# Minibinder variants against an Actinomycetota HIT family protein

Target, a HIT family protein from Actinomycetota (possibly one domain of it): MADFDPSCELCEAARFTHWYHEDDVCWIADCEVCSVPMVVWKPHGTEPSAADLAHMLACLTRVGEQRFGAEAFTIDREMRQIPTHFHAHCRDAEWFRLRQVRRMSRYTGVGTDRVER

Starting design, a 92-residue minibinder: SKEGVREFFEDFLDDLKNLVVQPGADELIEQLRELMDRVMEENRGKSMREFISALIEDLKDFKEEKYEQISRQFKAMLKIFIEVLELLRAAQ

The predicted pose of the binder on its target:
Amino acid sequence: MADFDPSCELCEAARFTHWYHEDDVCWIADCEVCSVPMVVWKPHGTEPSAADLAHMLACLTRVGEQRFGAEAFTIDREMRQIPTHFHAHCRDAEWFRLRQVRRMSRYTGVGTDRVER
Amino acid sequence: SKEGVREFFEDFLDDLKNLVVQPGADELIEQLRELMDRVMEENRGKSMREFISALIEDLKDFKEEKYEQISRQFKAMLKIFIEVLELLRAAQ
């Protein structure tokens, strides 16, 4: 049951968008919601082995380099809509900047509205 | 606070560890941690603005010194982090 859940969209793996990669561990396609590449671990679960994680991040990095350029993307591992199935997105550099701005505000108390402009 | 900046820096190092795929990344990240330790010690008693300025300059020096050893993604992440530190400095 932990390896597959028929109600999970990521287990279903329907091919509605462009797919960049597929192997025994994972697949990479454009996210239906935000249109950036995402890697999805094939088993249904949240904690891939260290080897599977490293493999997935390497593959997603190659796709990010192809899609955005080597200095123009970051990897977002936060699982917002489907927290029960490991996936990660490759997002443009502006996303990473905003991430650092939010952290700065959290740790130092400097307001985010001055920085988000 | 300076401790808040250190915590911010540690989260940035965690991002580097999790996102950057290159040879020697762990050693480079440890060198950055040592850099932060030195900046904290050498700027004890200085204003927050002076402290942030020292951190920015040392990070820029690290980026230049290691330019051939760090990947484009590593360079881009450092650049963005430095830019955010410059915003923090301006808010002081």

The site included a helical face of the target, running from Ala93 to Thr108, where Phe96, Met104 and Tyr107 lay among several arginines. Beside it were a strand, Phe73 to Asp76, and its flanking loops. The binder met this surface with helices 1 and 4.

Nothing was measured in an assay: all structures and effects on binding were model predictions. Each trial made replacements in the current lead, meaning the best binder design up to that point.

## Trial 1: Phe8→Glu + Asn18→Lys

In helix 1, Phe8 lay against target Gln100, Arg103, Met104 and Tyr107, while Asn18 grazed target Leu57 and Arg77. The variant was predicted to bind more weakly and was dropped. It could not be placed reliably on the target, so contacts offered no explanation, though either new charge may have been unwelcome.

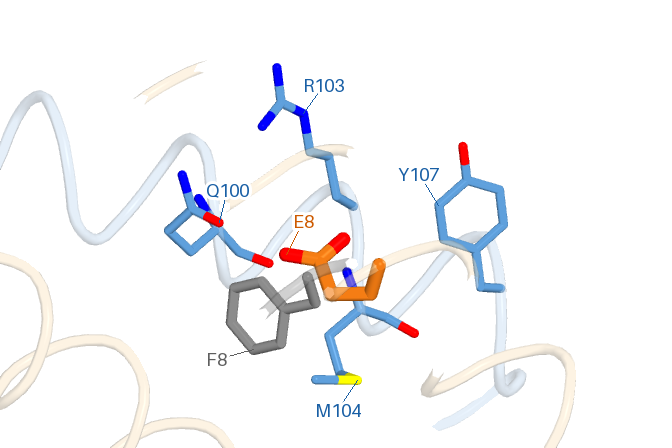
Phe8→Glu, with the old side chain gray, the new one orange, and target Gln100, Arg103, Met104 and Tyr107 blue. In every panel, a dashed line is a polar contact in that particular model; the text counts only contacts that most of the models share.

## Trial 2: Leu19→Gln

Leu19, in helix 1, rested on target Ile75. With glutamine there, the design was predicted to bind more tightly and became the current lead. Gln19 kept that contact, and binder Ile80 reached target Ala93. A polar amide may have suited this edge of the site, but the contacts did not clearly explain the gain.

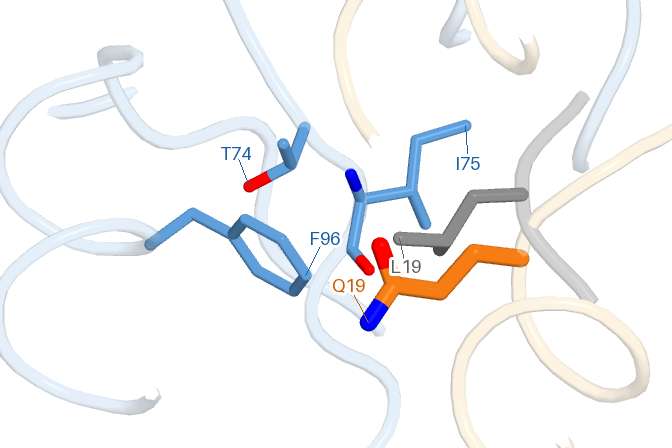
Leu19→Gln beside target Thr74, Ile75 and Phe96.

## Trial 3: Lys75→Arg + Ala76→Val

In helix 4, Lys75 had no lasting partner, and Ala76 only brushed target Glu71. This pair was predicted to bind much more tightly, and both replacements were carried forward.

Arg75 formed a salt bridge with target Glu71, and Val76 packed against the same residue. Hydrogen bonds also appeared from binder Gln19 to target Asp76 and the Arg77 backbone, and from binder Arg72 to the target's Ala70 backbone. Charge pairing and added nonpolar bulk probably seated the binder better, though their shares could not be separated.

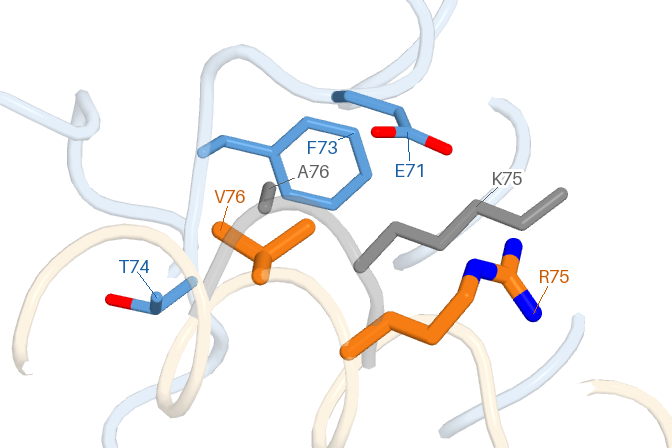
Lys75→Arg + Ala76→Val beside target Glu71, Phe73 and Thr74.

## Trial 4: Phe8→Leu + Glu83→Arg

Phe8 sat on the patch around target Met104, and Glu83, in helix 4, made a salt bridge with target Arg97. The result was predicted to bind much more weakly and was discarded. No dependable bound structure emerged. Putting a positive charge opposite Arg97 plausibly turned attraction into repulsion, although this trial did not isolate it.

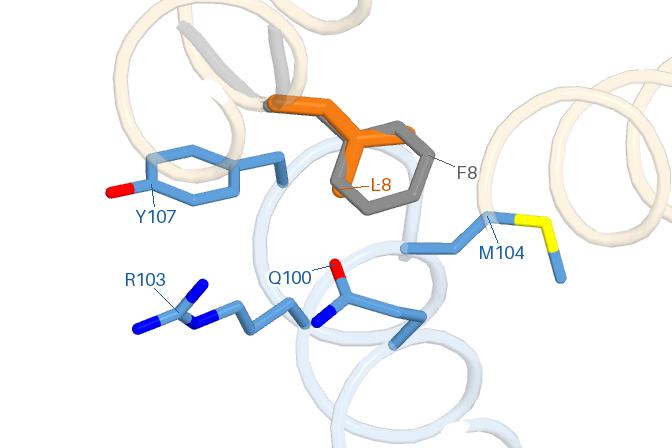
Phe8→Leu laid onto the earlier design's pose, with target Gln100, Arg103, Met104 and Tyr107.

## Trial 5: Met77→Tyr

Met77, in helix 4, leaned on target Phe96. Predicted to bind far more weakly, the tyrosine variant was not kept. Tyr77 still touched Phe96, reached target Thr74 and hydrogen-bonded to the Ile75 backbone, but binder Asp11, Gln19 and Arg72 each lost a hydrogen bond. The rigid ring may have shifted the binder at the expense of those contacts.

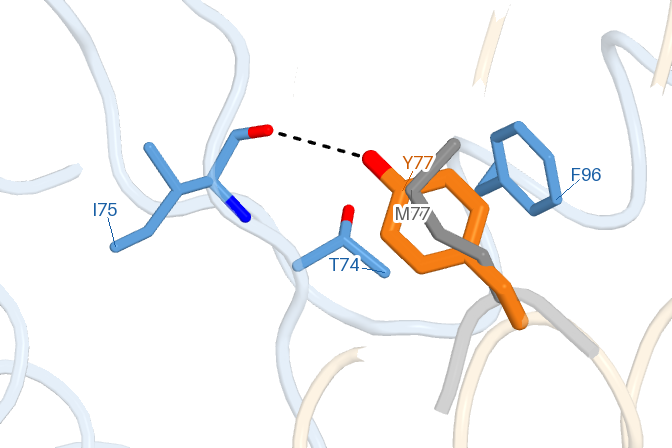
Met77→Tyr with target Thr74, Ile75 and Phe96.

## Trial 6: Gln73→Tyr + Ile80→Met

In helix 4, Gln73 lay along target Thr74 and Ile75, hydrogen-bonding to the latter's backbone, while Ile80 met target Ala93, Phe96 and Arg97. The current lead stayed, because the variant was predicted to bind much more weakly.

Met80 kept the same neighbors. Tyr73 traded the backbone bond for one to target Thr61, and binder Gln19 and Arg72 lost hydrogen bonds. A disturbed fit along the strand seemed likely, but the methionine could have contributed.

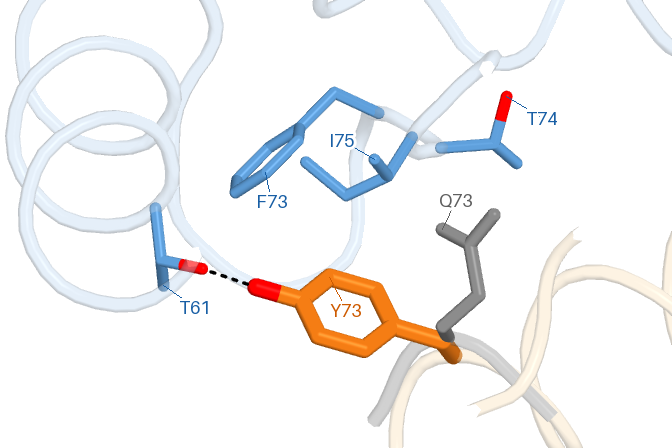
Gln73→Tyr with target Thr61, Phe73, Thr74 and Ile75.

## Trial 7: Glu7→Met

Glu7, in helix 1, packed against target Tyr107. Predicted binding was essentially unchanged, and the replacement was not adopted. Met7 made the same contact, suggesting that the ring needed only a side chain to lean on, charged or not.

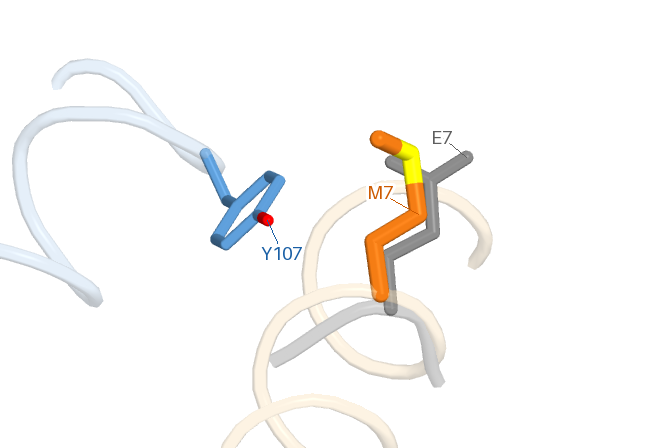
Glu7→Met next to target Tyr107.

## Trial 8: Phe8→Gly + Asp15→Thr

Phe8 covered the target's Met104 patch. Farther along helix 1, Asp15 touched target Phe96, hydrogen-bonded to Gln100 and made salt bridges with Arg99 and Arg103. The variant was predicted to bind about as tightly as the current lead, which was retained.

Gly8 made little contact, while Thr15 kept target Phe96 and hydrogen-bonded to Arg103. Binder Asp11 lost hydrogen bonds, but binder Phe81 reached target Met104, perhaps compensating for the missing ring.

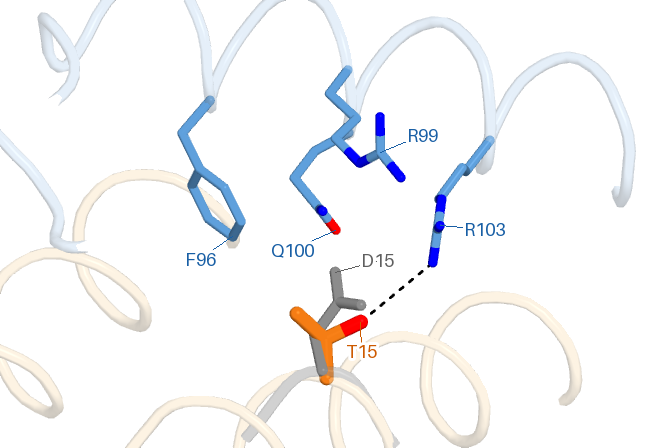
Asp15→Thr with target Phe96, Arg99, Gln100 and Arg103.

## Trial 9: Phe8→Ser

Here Phe8, which touched target Gln100, Arg103, Met104 and Tyr107, was replaced alone. Little changed in predicted binding, so phenylalanine stayed. Ser8 still met Met104 and Tyr107, and binder Phe81 again gained contact with Met104. The large ring was apparently dispensable despite its broad footprint.

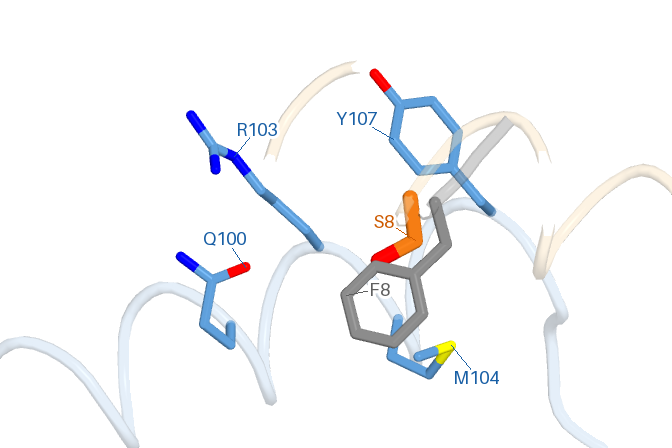
Phe8→Ser with target Gln100, Arg103, Met104 and Tyr107.

## Trial 10: Phe12→Leu + Asp15→Glu

Both helix 1 residues touched target Phe96, and Asp15 also engaged target Arg99, Gln100 and Arg103. The pair was predicted to bind about equally well and was set aside. Leu12 scarcely reached Phe96, whereas Glu15 preserved the aspartate's interactions and added packing against Arg99. Small gains and losses may have cancelled.

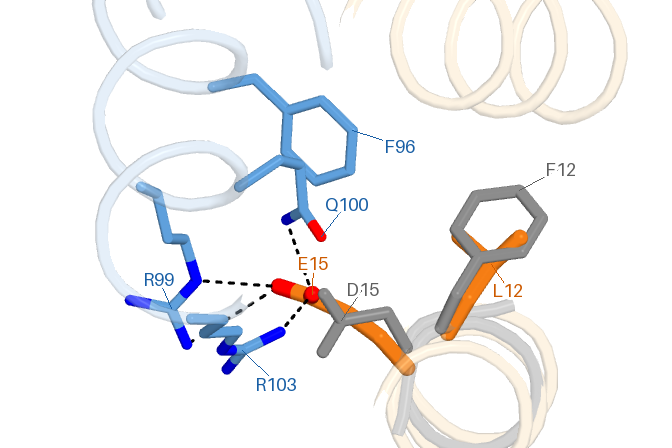
Phe12→Leu + Asp15→Glu with target Phe96, Arg99, Gln100 and Arg103.

## Trial 11: Gly4→Tyr + Asp15→Ile

Gly4, early in helix 1, hardly reached target Tyr107 and Thr108, while Asp15 paired with target Arg99 and Arg103 beside Phe96. The new design was predicted to bind more tightly and took over as the current lead.

Tyr4 settled against target Tyr107, and Ile15 against target Phe96 and Arg103. Added aromatic and nonpolar packing presumably outweighed the lost salt bridges, but neither replacement was tested alone.

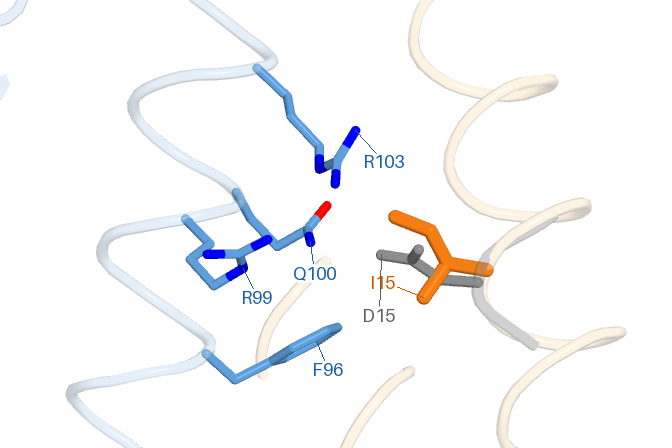
Asp15→Ile with target Phe96, Arg99, Gln100 and Arg103.

## Trial 12: Ile80→Gln

Ile80 sat among target Ala93, Phe96 and Arg97. The glutamine version was predicted to bind more weakly and was dropped. Gln80 had the same neighbors, so lost contacts were not the explanation. A polar amide probably paid a price for shedding water in this largely nonpolar spot.

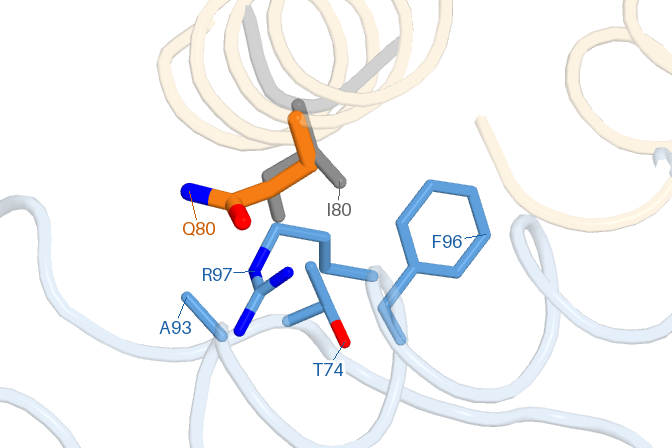
Ile80→Gln with target Thr74, Ala93, Phe96 and Arg97.

## Trial 13: Met77→Arg + Leu87→Ile

Met77 contacted target Phe96, and Leu87, later in helix 4, contacted target Val115 and Arg117. This combination was predicted to bind more weakly, leaving the current lead in place.

Binder Arg77 reached target Thr74 and the Ile75 backbone, as tyrosine had, and binder Arg72 lost its hydrogen bonds to the target backbone. Ile87 lost the leucine's packing. Crowding at the strand was one possible cause, though either replacement could have mattered.

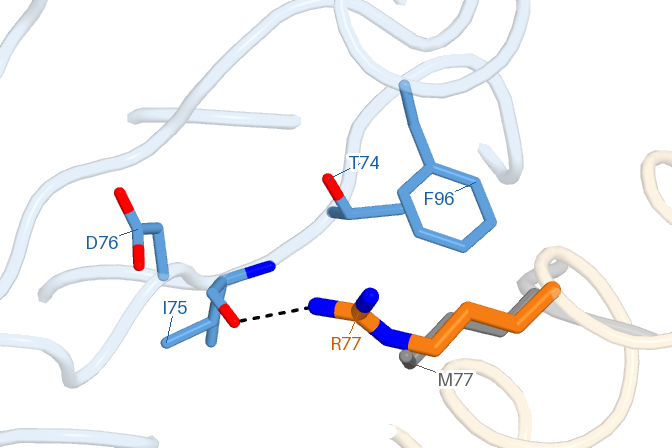
Met77→Arg with target Thr74, Ile75, Asp76 and Phe96.

## Trial 14: Asp11→Leu

Asp11, in helix 1, formed a salt bridge with target Arg103 and a hydrogen bond with Tyr107. With leucine, the binder was predicted to bind far more weakly, so aspartate remained. The modelled complex was too uncertain to read. Leucine could supply neither polar interaction, which probably accounted for the loss.

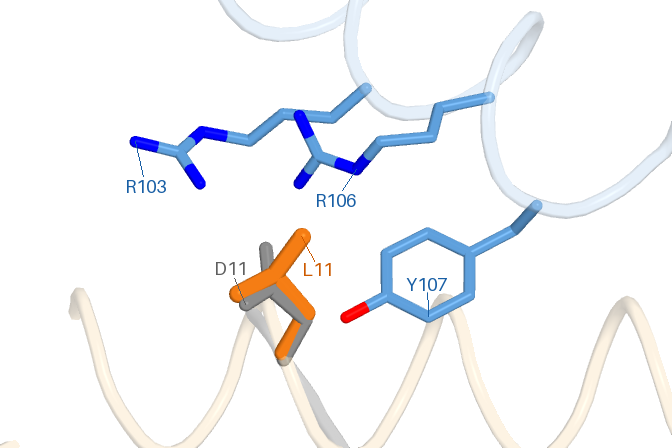
Asp11→Leu laid onto the earlier design's pose, with target Arg103, Arg106 and Tyr107.

## Trial 15: Gln19→Asn + Arg75→Ile

Gln19 hydrogen-bonded to target Asp76 and the Arg77 backbone, and binder Arg75 paired with target Glu71. The variant, predicted to bind much more weakly, was discarded. The shorter Asn19 kept only the backbone bond, Ile75 found no stable partner, and binder Arg72 lost its bonds to the target backbone. Both replacements may have loosened the polar contacts flanking the strand.

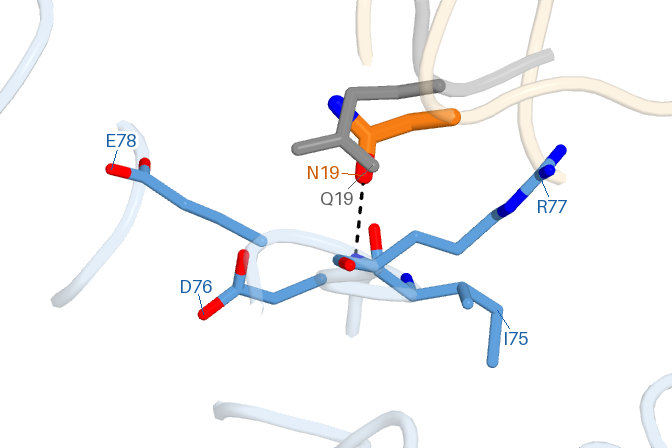
Gln19→Asn with target Ile75, Asp76, Arg77 and Glu78.

## Trial 16: Glu7→Leu + Val84→His

Glu7 touched target Tyr107, while Val84, in helix 4, nestled among target Gln100, Val101 and Met104. This design was predicted to bind far more weakly and was not kept. Its position on the target was unresolved. Since binder position 7 had accepted methionine, the likelier cause was a bulky, polar histidine in valine's small space.

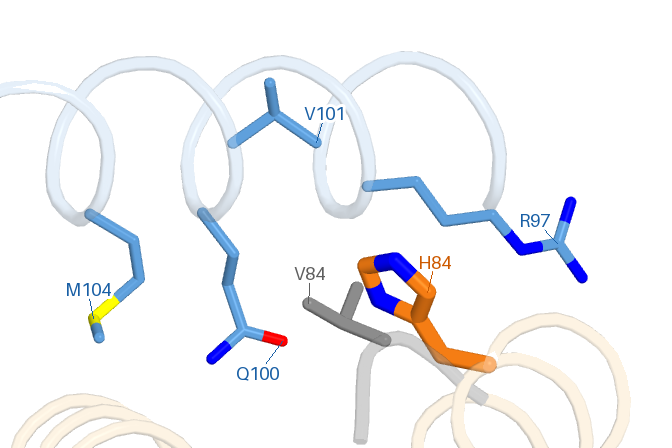
Val84→His with target Arg97, Gln100, Val101 and Met104.

## Trial 17: Asp11→Tyr + Gln92→Leu

Asp11 linked target Arg103 and Tyr107, whereas the binder's terminal Gln92 only skimmed target Val110. The pair was predicted to bind much more weakly and was dropped. No trustworthy bound arrangement was obtained. Loss of the carboxylate was the probable cause, as in trial 14, though an effect of Leu92 was not excluded.

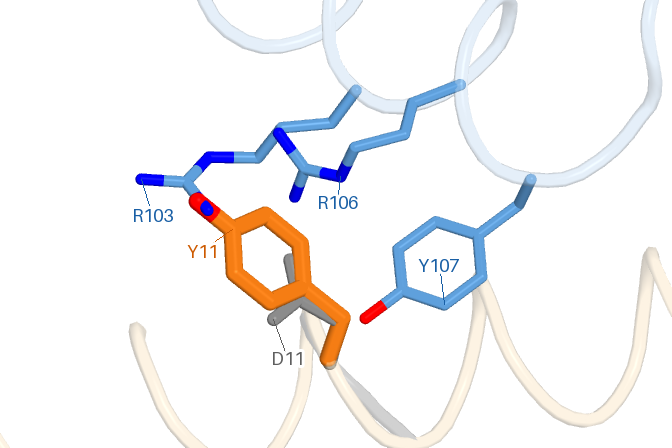
Asp11→Tyr laid onto the earlier design's pose, with target Arg103, Arg106 and Tyr107.

## Trial 18: Asn18→Tyr + Leu87→Val

Asn18 hydrogen-bonded through its backbone to target Arg77, and Leu87 rested on target Val115 and Arg117. Predicted binding held roughly level, and the current lead stood. Tyr18 kept that bond, added one to the Arg77 backbone and packed against target Arg77 and Glu78, while Val87 nearly lost touch with the target. The effects may have offset each other, or both may have been small.

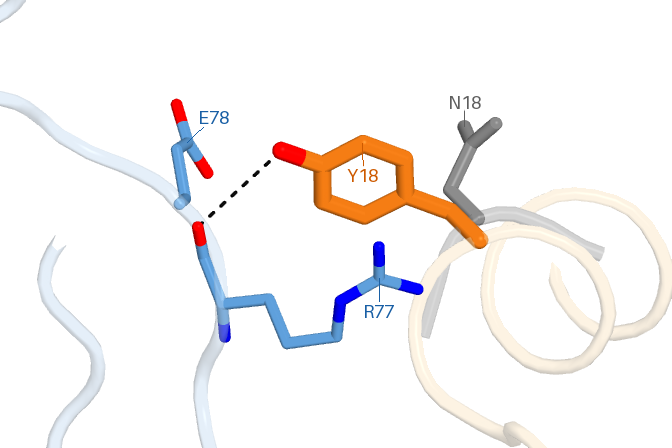
Asn18→Tyr beside target Arg77 and Glu78.

## Trial 19: Phe8→Leu

In the current lead, Phe8 contacted target Arg103, Met104 and Tyr107. The leucine variant was predicted to bind about as tightly and was not adopted. Leu8 kept those partners. Although the lead had changed since trial 4, this tolerance pointed to Glu83→Arg as the likely source of that trial's loss.

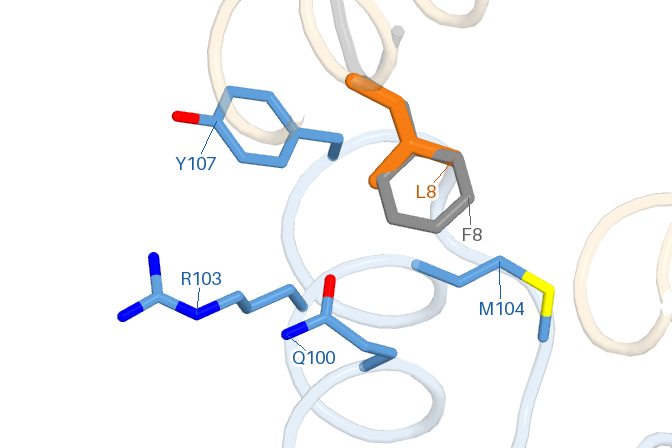
Phe8→Leu with target Gln100, Arg103, Met104 and Tyr107.

## The best design

The lead from trial 11 ranked best overall. It carried Gly4→Tyr + Asp15→Ile + Leu19→Gln + Lys75→Arg + Ala76→Val and was predicted to bind much more tightly than the starting design.

Final sequence: SKEYVREFFEDFLDILKNQVVQPGADELIEQLRELMDRVMEENRGKSMREFISALIEDLKDFKEEKYEQISRQFRVMLKIFIEVLELLRAAQ

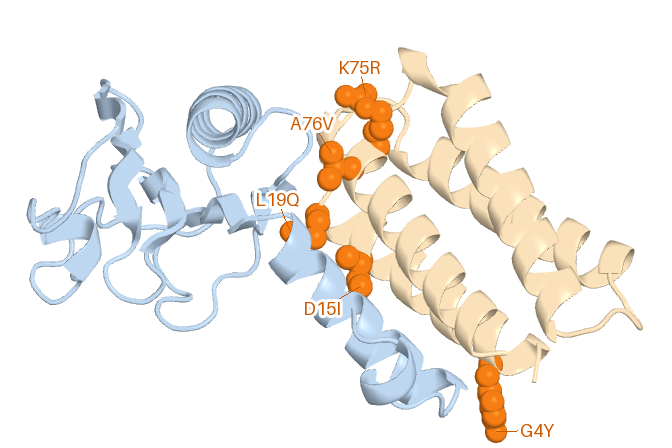
The whole final complex, with the target pale blue, the binder pale orange and side chains that differ from the start as orange spheres.

## What the predictions favored

Along the target's strand and loops, the predictions favored polar side chains with enough reach: binder Gln19 for target Asp76 and Arg77, binder Gln73 for the target's Ile75 backbone, and binder Arg75, together with nonpolar Val76, for target Glu71.

On the helical face, they favored nonpolar side chains of moderate size: binder Met77 and Ile80 at target Phe96, and binder Val84 at target Val101 and Met104. Acidic partners suited two target arginines, with binder Asp11 facing Arg103 and, less directly established, binder Glu83 facing Arg97. Binder position 15 needed no charge, and isoleucine there was favored jointly with Tyr4. Binder positions 7 and 8 tolerated the single replacements tried.

The predictions argued against removing the binder's acid at 11, placing tyrosine at 77 or putting a polar amide at 80. Paired replacements also cast doubt on bulky rings at 73 and 84, positive charges at 77 and 83, and shortening Gln19 while giving up Arg75. New local contacts were no advantage when they came at the cost of the hydrogen bonds around the target's strand.